Editing a nanobody against signal recognition particle 19 kDa protein

The target is the signal recognition particle 19 kDa protein from Vulcanisaeta: MDRRDYWIIWTVYFDSSKSRGFGRKVPSNVAIKSPTIDELVKAISNLGLEFEVYGDKKHPGNWFEGPYGYVAVKKESAIRRFGSINKRRLLMLIARELVRIRQSTAQARSS

The starting binder is a nanobody, numbered sequentially along its chain: QVQLQESGGGLVQPGGSLRLSCAASGTGADLRYAGWYRQAPGKERELVASIFKDGSANYAESVEGRFTISRDNVKNTLYLQMNSLKPEDTAMYYCRDGYTHSWGQGTQVTVSS

Backbone model:
Amino acid sequence: MDRRDYWIIWTVYFDSSKSRGFGRKVPSNVAIKSPTIDELVKAISNLGLEFEVYGDKKHPGNWFEGPYGYVAVKKESAIRRFGSINKRRLLMLIARELVRIRQSTAQARSS
Amino acid sequence: QVQLQESGGGLVQPGGSLRLSCAASGTGADLRYAGWYRQAPGKERELVASIFKDGSANYAESVEGRFTISRDNVKNTLYLQMNSLKPEDTAMYYCRDGYTHSWGQGTQVTVSS
């Protein structure tokens, strides 16, 4: 994998239970508690992106709390899907999709 | 080691239907995120449809409304129902387990009059 072609997106980027110093990269008000690799993969897939899953990898800033995981998103697919976009903008799109997925799951359980 | 075996390809006329199957076996063969890809001659391999263990699915725009991905968690098998087939659907079709990065050997689908 040529890392110049991919953005590396860790589950912890979206974790409301972590500070930015411990790996969170989105505002806490658009994060969710303890996101899983399965949820991250679903969010990225729902956005129509090309990606590869690395579900058993540890994030350098928070490796003691268990395995995280990351998705390598092909930059070209994000640009093709959304036009001019950078990694920070993509993270916000993923965060919103993660919130939506979590809300759908909560509604299904309460019905 | 995950092993994936595709079947169900063949020759079909435009407008026809085929159902592809992908049997998964071996250690780690739970298909947490899996999909069908295709590769036409001279083209790059492209995602056709993907499905999660809970059954939710995503489709390439070119096949949405015509193809249906599904799974049988008891048989550990992935399916692709292909309806309203067009000549541009002609390709080698591959099953993939996205978490193990495993590929099947492929099954040929040919759509011609």

All structures and outcomes here are model predictions, not experimental results.

Will F52M/G98M let the binder engage the target more strongly? Yes, more strongly, the model predicts, and this becomes the current lead. In the binder's CDR2, Met52 lies against target helix residues Val41, Lys42 and Ser45, as phenylalanine did. In CDR3, Gly98 only grazed target Val53, whereas Met98 forms a backbone-to-backbone hydrogen bond with it. Fastening the loop to a target strand may be what helps, though neither edit is tested alone.

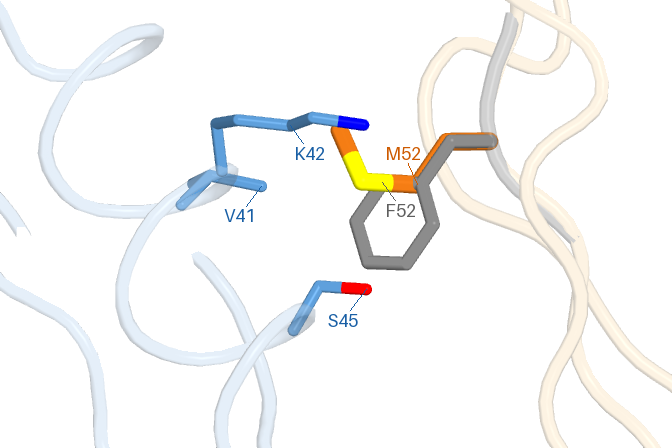
F52M beside target Val41, Lys42 and Ser45, with the old binder laid onto the new pose, the old side chain gray, the new one orange and target residues blue. In every panel, a dashed line is a polar contact in that particular model; the text follows the consensus of the predictions, so the two can differ.

Can the binder take D54Q/S56G/Y99F without losing binding? No, predicted binding drops sharply, and the current lead stays. The binder's Asp54 and Ser56 held target Lys42 through a salt bridge and a hydrogen bond, and both vanish. Its Phe99, lacking tyrosine's hydroxyl, loses the hydrogen bond to target Asp38. The pose shifts, plausibly because so much polar anchoring disappears at once.

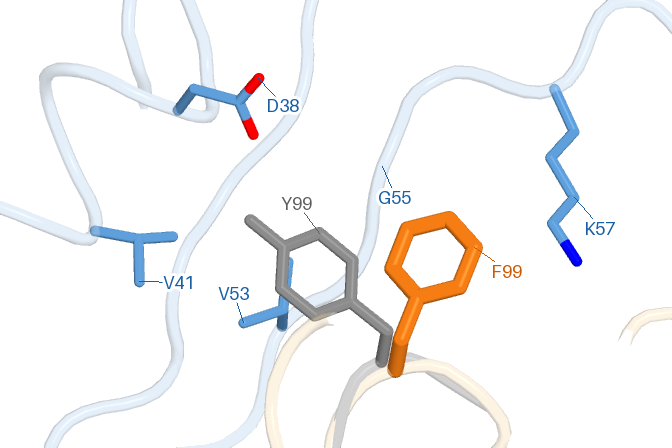
Y99F with target Asp38, Val41 and Val53.

Would Y33F/M52Y/H101D be a gain or a loss for binding? A large predicted loss, so it is dropped. The model cannot place this variant reliably, leaving only the old contacts to reason from. The binder's Tyr33 rested against target Phe51, Met52 against the helix, and His101 hydrogen-bonded to the backbone of target Val53 while touching Tyr54. A bulky ring at 52 or a negative charge at 101 might fit poorly, but the cause is unresolved.

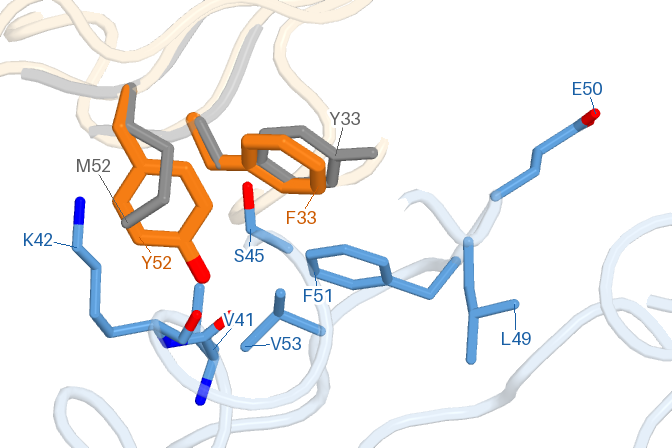
Y33F/M52Y laid onto the earlier pose, near target Val41, Lys42, Ser45 and Phe51.

Will R32I/M98F give the binder a firmer hold? No, the computed hold is far weaker, and neither edit is kept. In the binder's CDR1, Arg32 formed a salt bridge with target Asp38, while uncharged Ile32 finds no lasting partner. Its Phe98 keeps the backbone bond to target Val53. The missing charge pair is the likelier culprit, although the larger ring may contribute.

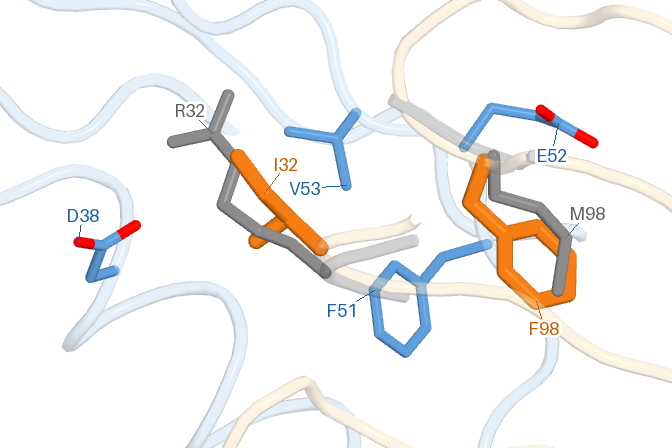
R32I/M98F with target Asp38, Phe51, Glu52 and Val53.

Is N58Q/R96Y safe to make without giving up binding? No, binding is expected to fall steeply, so the current lead stands. The binder's Gln58 preserves the hydrogen bonds that asparagine made to target Ser45. In CDR3, Tyr96 still touches target Glu52 but cannot replace arginine's salt bridge, which suggests that this acidic strand residue wants a positive partner.

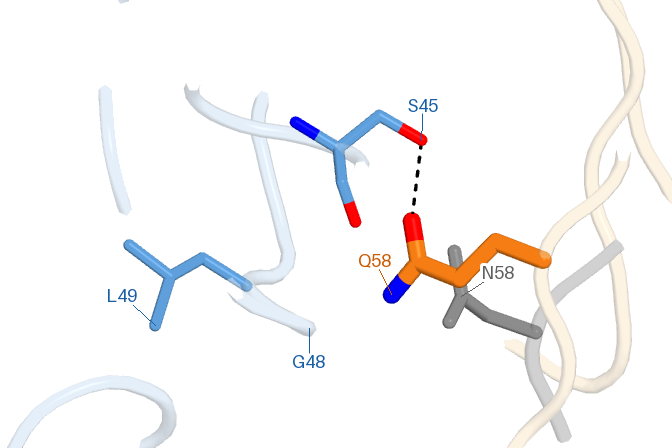
N58Q with target Ser45, Gly48 and Leu49.

Would Y33A count as a gain or a loss? A predicted gain, and it joins the current lead. The binder's Ala33 still touches target Phe51, as tyrosine did, and its Met98 now reaches that ring too. This edit comes alone, so the credit is its own. Removing the bulky CDR1 side chain probably gives the flexible methionine room to settle against the target.

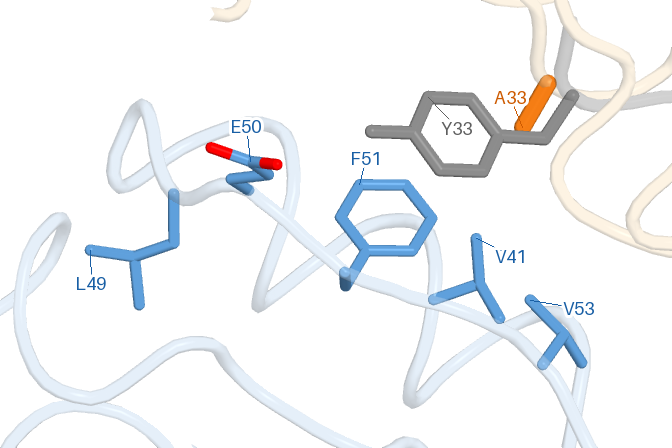
Y33A with target Val41, Phe51 and Val53.

Will D54Q alone make the binder engage more strongly? No, less strongly in the model, and Asp54 is retained. The binder's aspartate formed a salt bridge with target Lys42, which neutral glutamine merely brushes. Hydrogen bonds from binder Ser56 to target Lys42 and from binder Asn58 to target Ser45 go too. The charge pair appears to steady this whole stretch of CDR2.

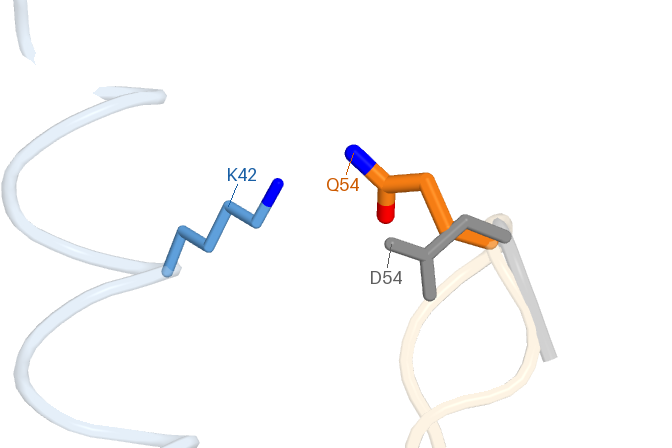
D54Q beside target Lys42.

Can M52V/K53R/N58G go in without costing binding? Yes, predicted binding improves, and the current lead takes all three. The binder's Val52 keeps only target Lys42 from methionine's contacts, Gly58 gives up the hydrogen bonds to target Ser45, and position 53 stays clear of the target. New bonds appear elsewhere: binder Ser50 reaches target Ser45, binder Ser56 switches from target Lys42 to Asn46, and the framework's Glu44 forms a salt bridge with target Lys74. Smaller side chains may let the binder seat differently, but no single edit can be credited.

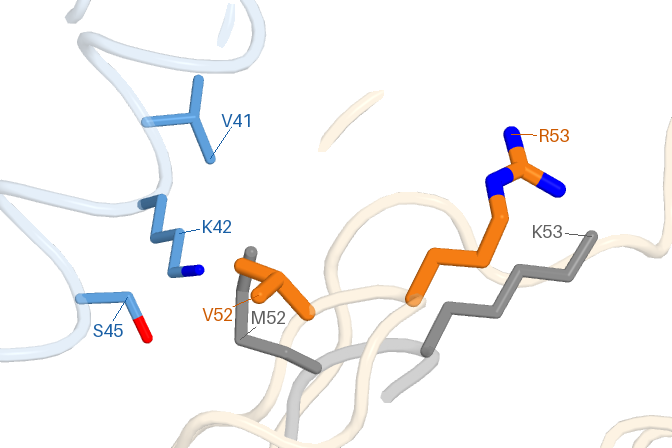
M52V/K53R with target Val41, Lys42 and Ser45.

Would S56T help or hurt binding? It hurts, by the prediction, and is set aside. The binder's Ser56 hydrogen-bonded to target Asn46, whereas Thr56 leans against target Lys42 instead. Threonine still has a hydroxyl, but its extra methyl may turn that group away from its partner. A new backbone hydrogen bond from binder Tyr59 to target Arg81 evidently does not compensate.

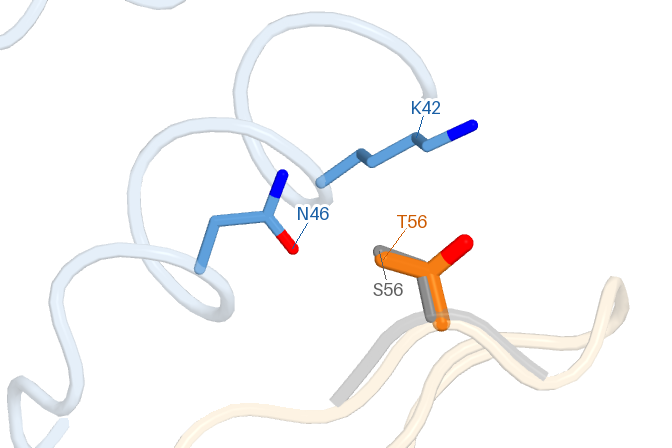
S56T with target Lys42 and Asn46.

Will V52T/D54S/M98P strengthen the binder's grip? No, the predicted grip is far weaker, with no dependable pose, and the edits are discarded. The binder's Val52 and Asp54 both engaged target Lys42, and serine cannot supply the charge. Proline at binder position 98 has no backbone NH and restricts the chain, so it could disrupt the pairing with target Val53. Any of these might contribute.

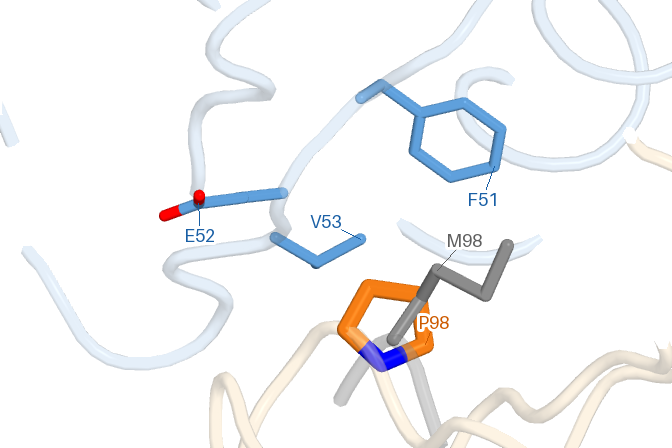
M98P with target Phe51, Glu52 and Val53.

Can the binder accept S50Y/R96V with its binding intact? No, a steep drop is predicted, and the current lead is unchanged. No reliable arrangement of the complex emerges. The binder's Ser50 had hydrogen-bonded to target Ser45, in a space that tyrosine may overfill, and valine cannot reproduce the salt bridge from binder Arg96 to target Glu52.

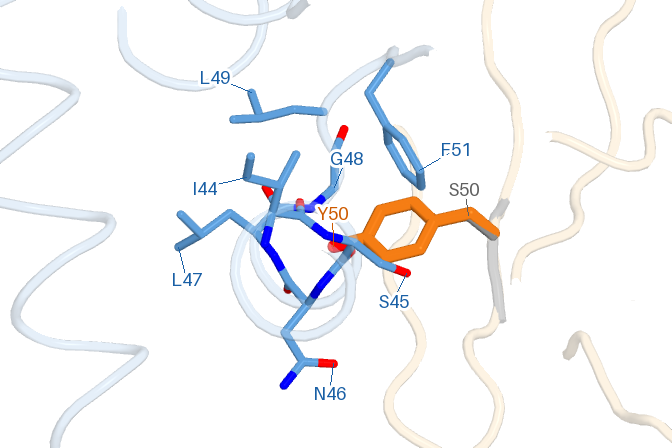
S50Y laid onto the earlier pose, near target Ser45, Gly48, Leu49 and Phe51.

Would S56G be a gain or a loss for binding? A computed loss, so serine stays. The binder's Gly56 has no hydroxyl to offer target Asn46 and only skims the helix. Threonine and glycine both lose this hydrogen bond, suggesting that the position needs a small polar side chain pointed the right way.

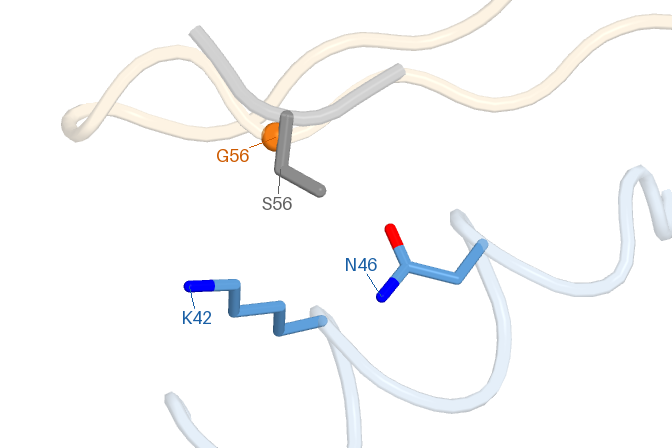
S56G with target Lys42 and Asn46.

Will V52S let the binder hold the target more tightly? No, less tightly, the model says, and Val52 remains. The binder's valine nestled against target Lys42, which serine hardly reaches. Despite some new contacts, others slip, including binder Ala33 with target Phe51 and binder Tyr37 with target Glu50. Lysine has a long hydrocarbon stem, and a nonpolar neighbor probably suits it better than a small hydroxyl.

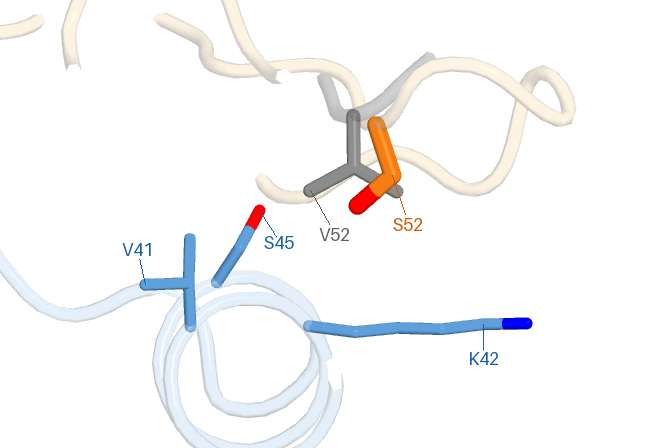
V52S with target Val41, Lys42 and Ser45.

Can G58Q/M98V/H101M be made at no cost to binding? No, expected binding falls sharply, and none is carried forward. The model finds no trustworthy placement. The binder's Gly58 sat near the end of the target helix, where glutamine adds bulk. Its Met98 reached target Phe51, which valine may be too short to do, and methionine cannot reproduce the side-chain hydrogen bonding available to His101 beside target Val53. Their separate effects are unknown.

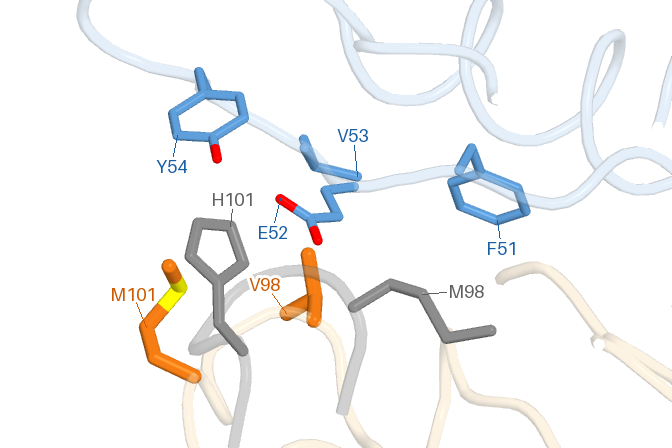
M98V/H101M laid onto the earlier pose, near target Phe51, Glu52, Val53 and Tyr54.

Would S50I/Y99F add to binding or take from it? The prediction is a large loss, and the current lead holds. Both edits remove a hydroxyl. The binder's Ile50 trades a hydrogen bond with target Ser45 for contact with target Phe51. Its Phe99 touches target Ile37, Val41 and Val53 but loses the bond to target Asp38. Extra nonpolar contact seems a poor substitute for these polar links.

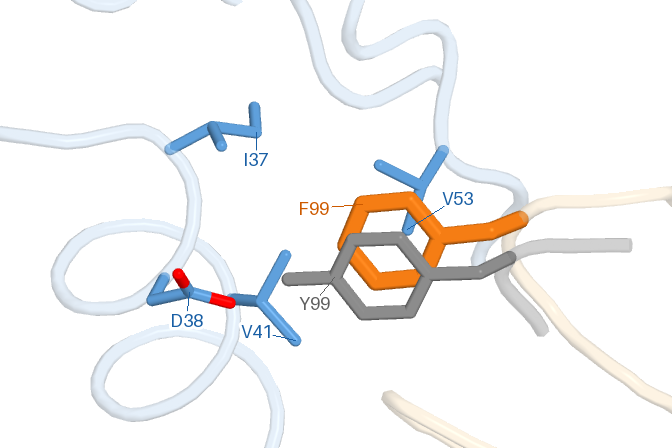
Y99F with target Ile37, Asp38, Val41 and Val53.

Will A57S/G58P/Y99W make the binder engage more strongly? No, predicted engagement weakens, and the edits are left out. The binder's Ser57 loses alanine's faint contact with the helix, Pro58 rests against target Gly48, and Trp99 meets target Ile37 and Val53 without bonding to Asp38. The salt bridges to target Lys42 and Lys74 also disappear, as does binder Ser50's bond to target Ser45. Rigid proline or bulky tryptophan may have unsettled the fit.

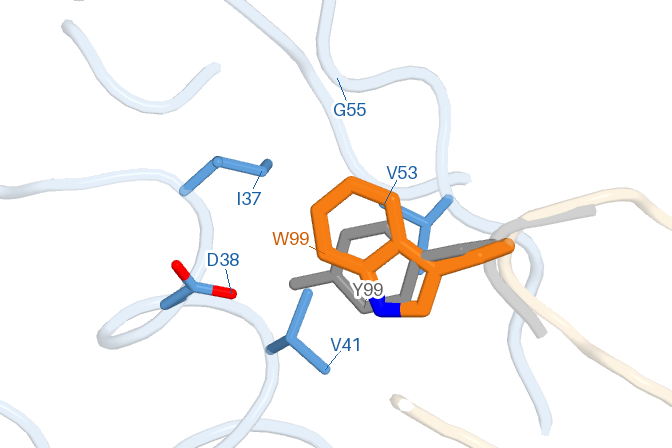
Y99W with target Ile37, Asp38, Val41 and Val53.

The best design overall carries Y33A/F52V/K53R/N58G/G98M and is predicted to bind far better than the start, with a confidently modelled interface: QVQLQESGGGLVQPGGSLRLSCAASGTGADLRAAGWYRQAPGKERELVASIVRDGSAGYAESVEGRFTISRDNVKNTLYLQMNSLKPEDTAMYYCRDMYTHSWGQGTQVTVSS

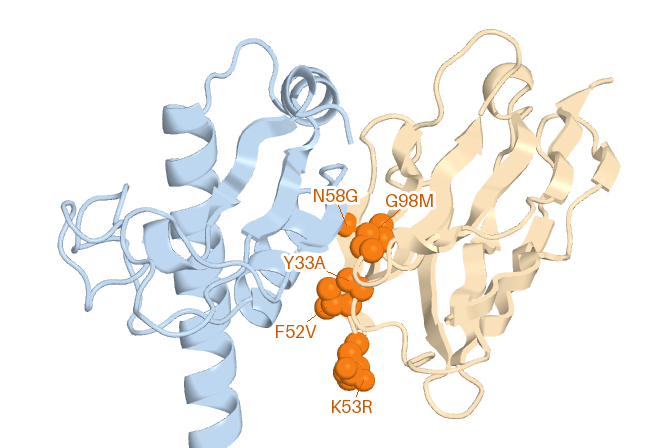
The whole final complex, with the target pale blue, the binder pale orange and side chains that differ from the start as orange spheres.

Against this target, the predictions favor a binder that matches charges across a helix and the neighboring strand. Binder Asp54 supplies a negative charge for target Lys42, while Arg32 and Arg96 supply positive charges for target Asp38 and Glu52. Only the first pairing is tested alone, but every variant that removes one fares worse. The framework's Glu44 and Glu64 add salt bridges to target Lys74 and Arg81.

Along the target helix, the model prefers compact binder side chains: nonpolar valine at 52, and serines at 50 and 56 for hydrogen bonds to target Ser45 and Asn46. Along the strand, it favors a small residue at binder position 33, with Met98 touching target Phe51 and both Met98 and His101 bonding to the backbone of target Val53. Binder Tyr99 offers a ring for target Val41 and Val53 and a hydroxyl for target Asp38. The predictions argue against neutralizing the paired charges, crowding target Phe51, or trading well-placed hydroxyls for nonpolar bulk.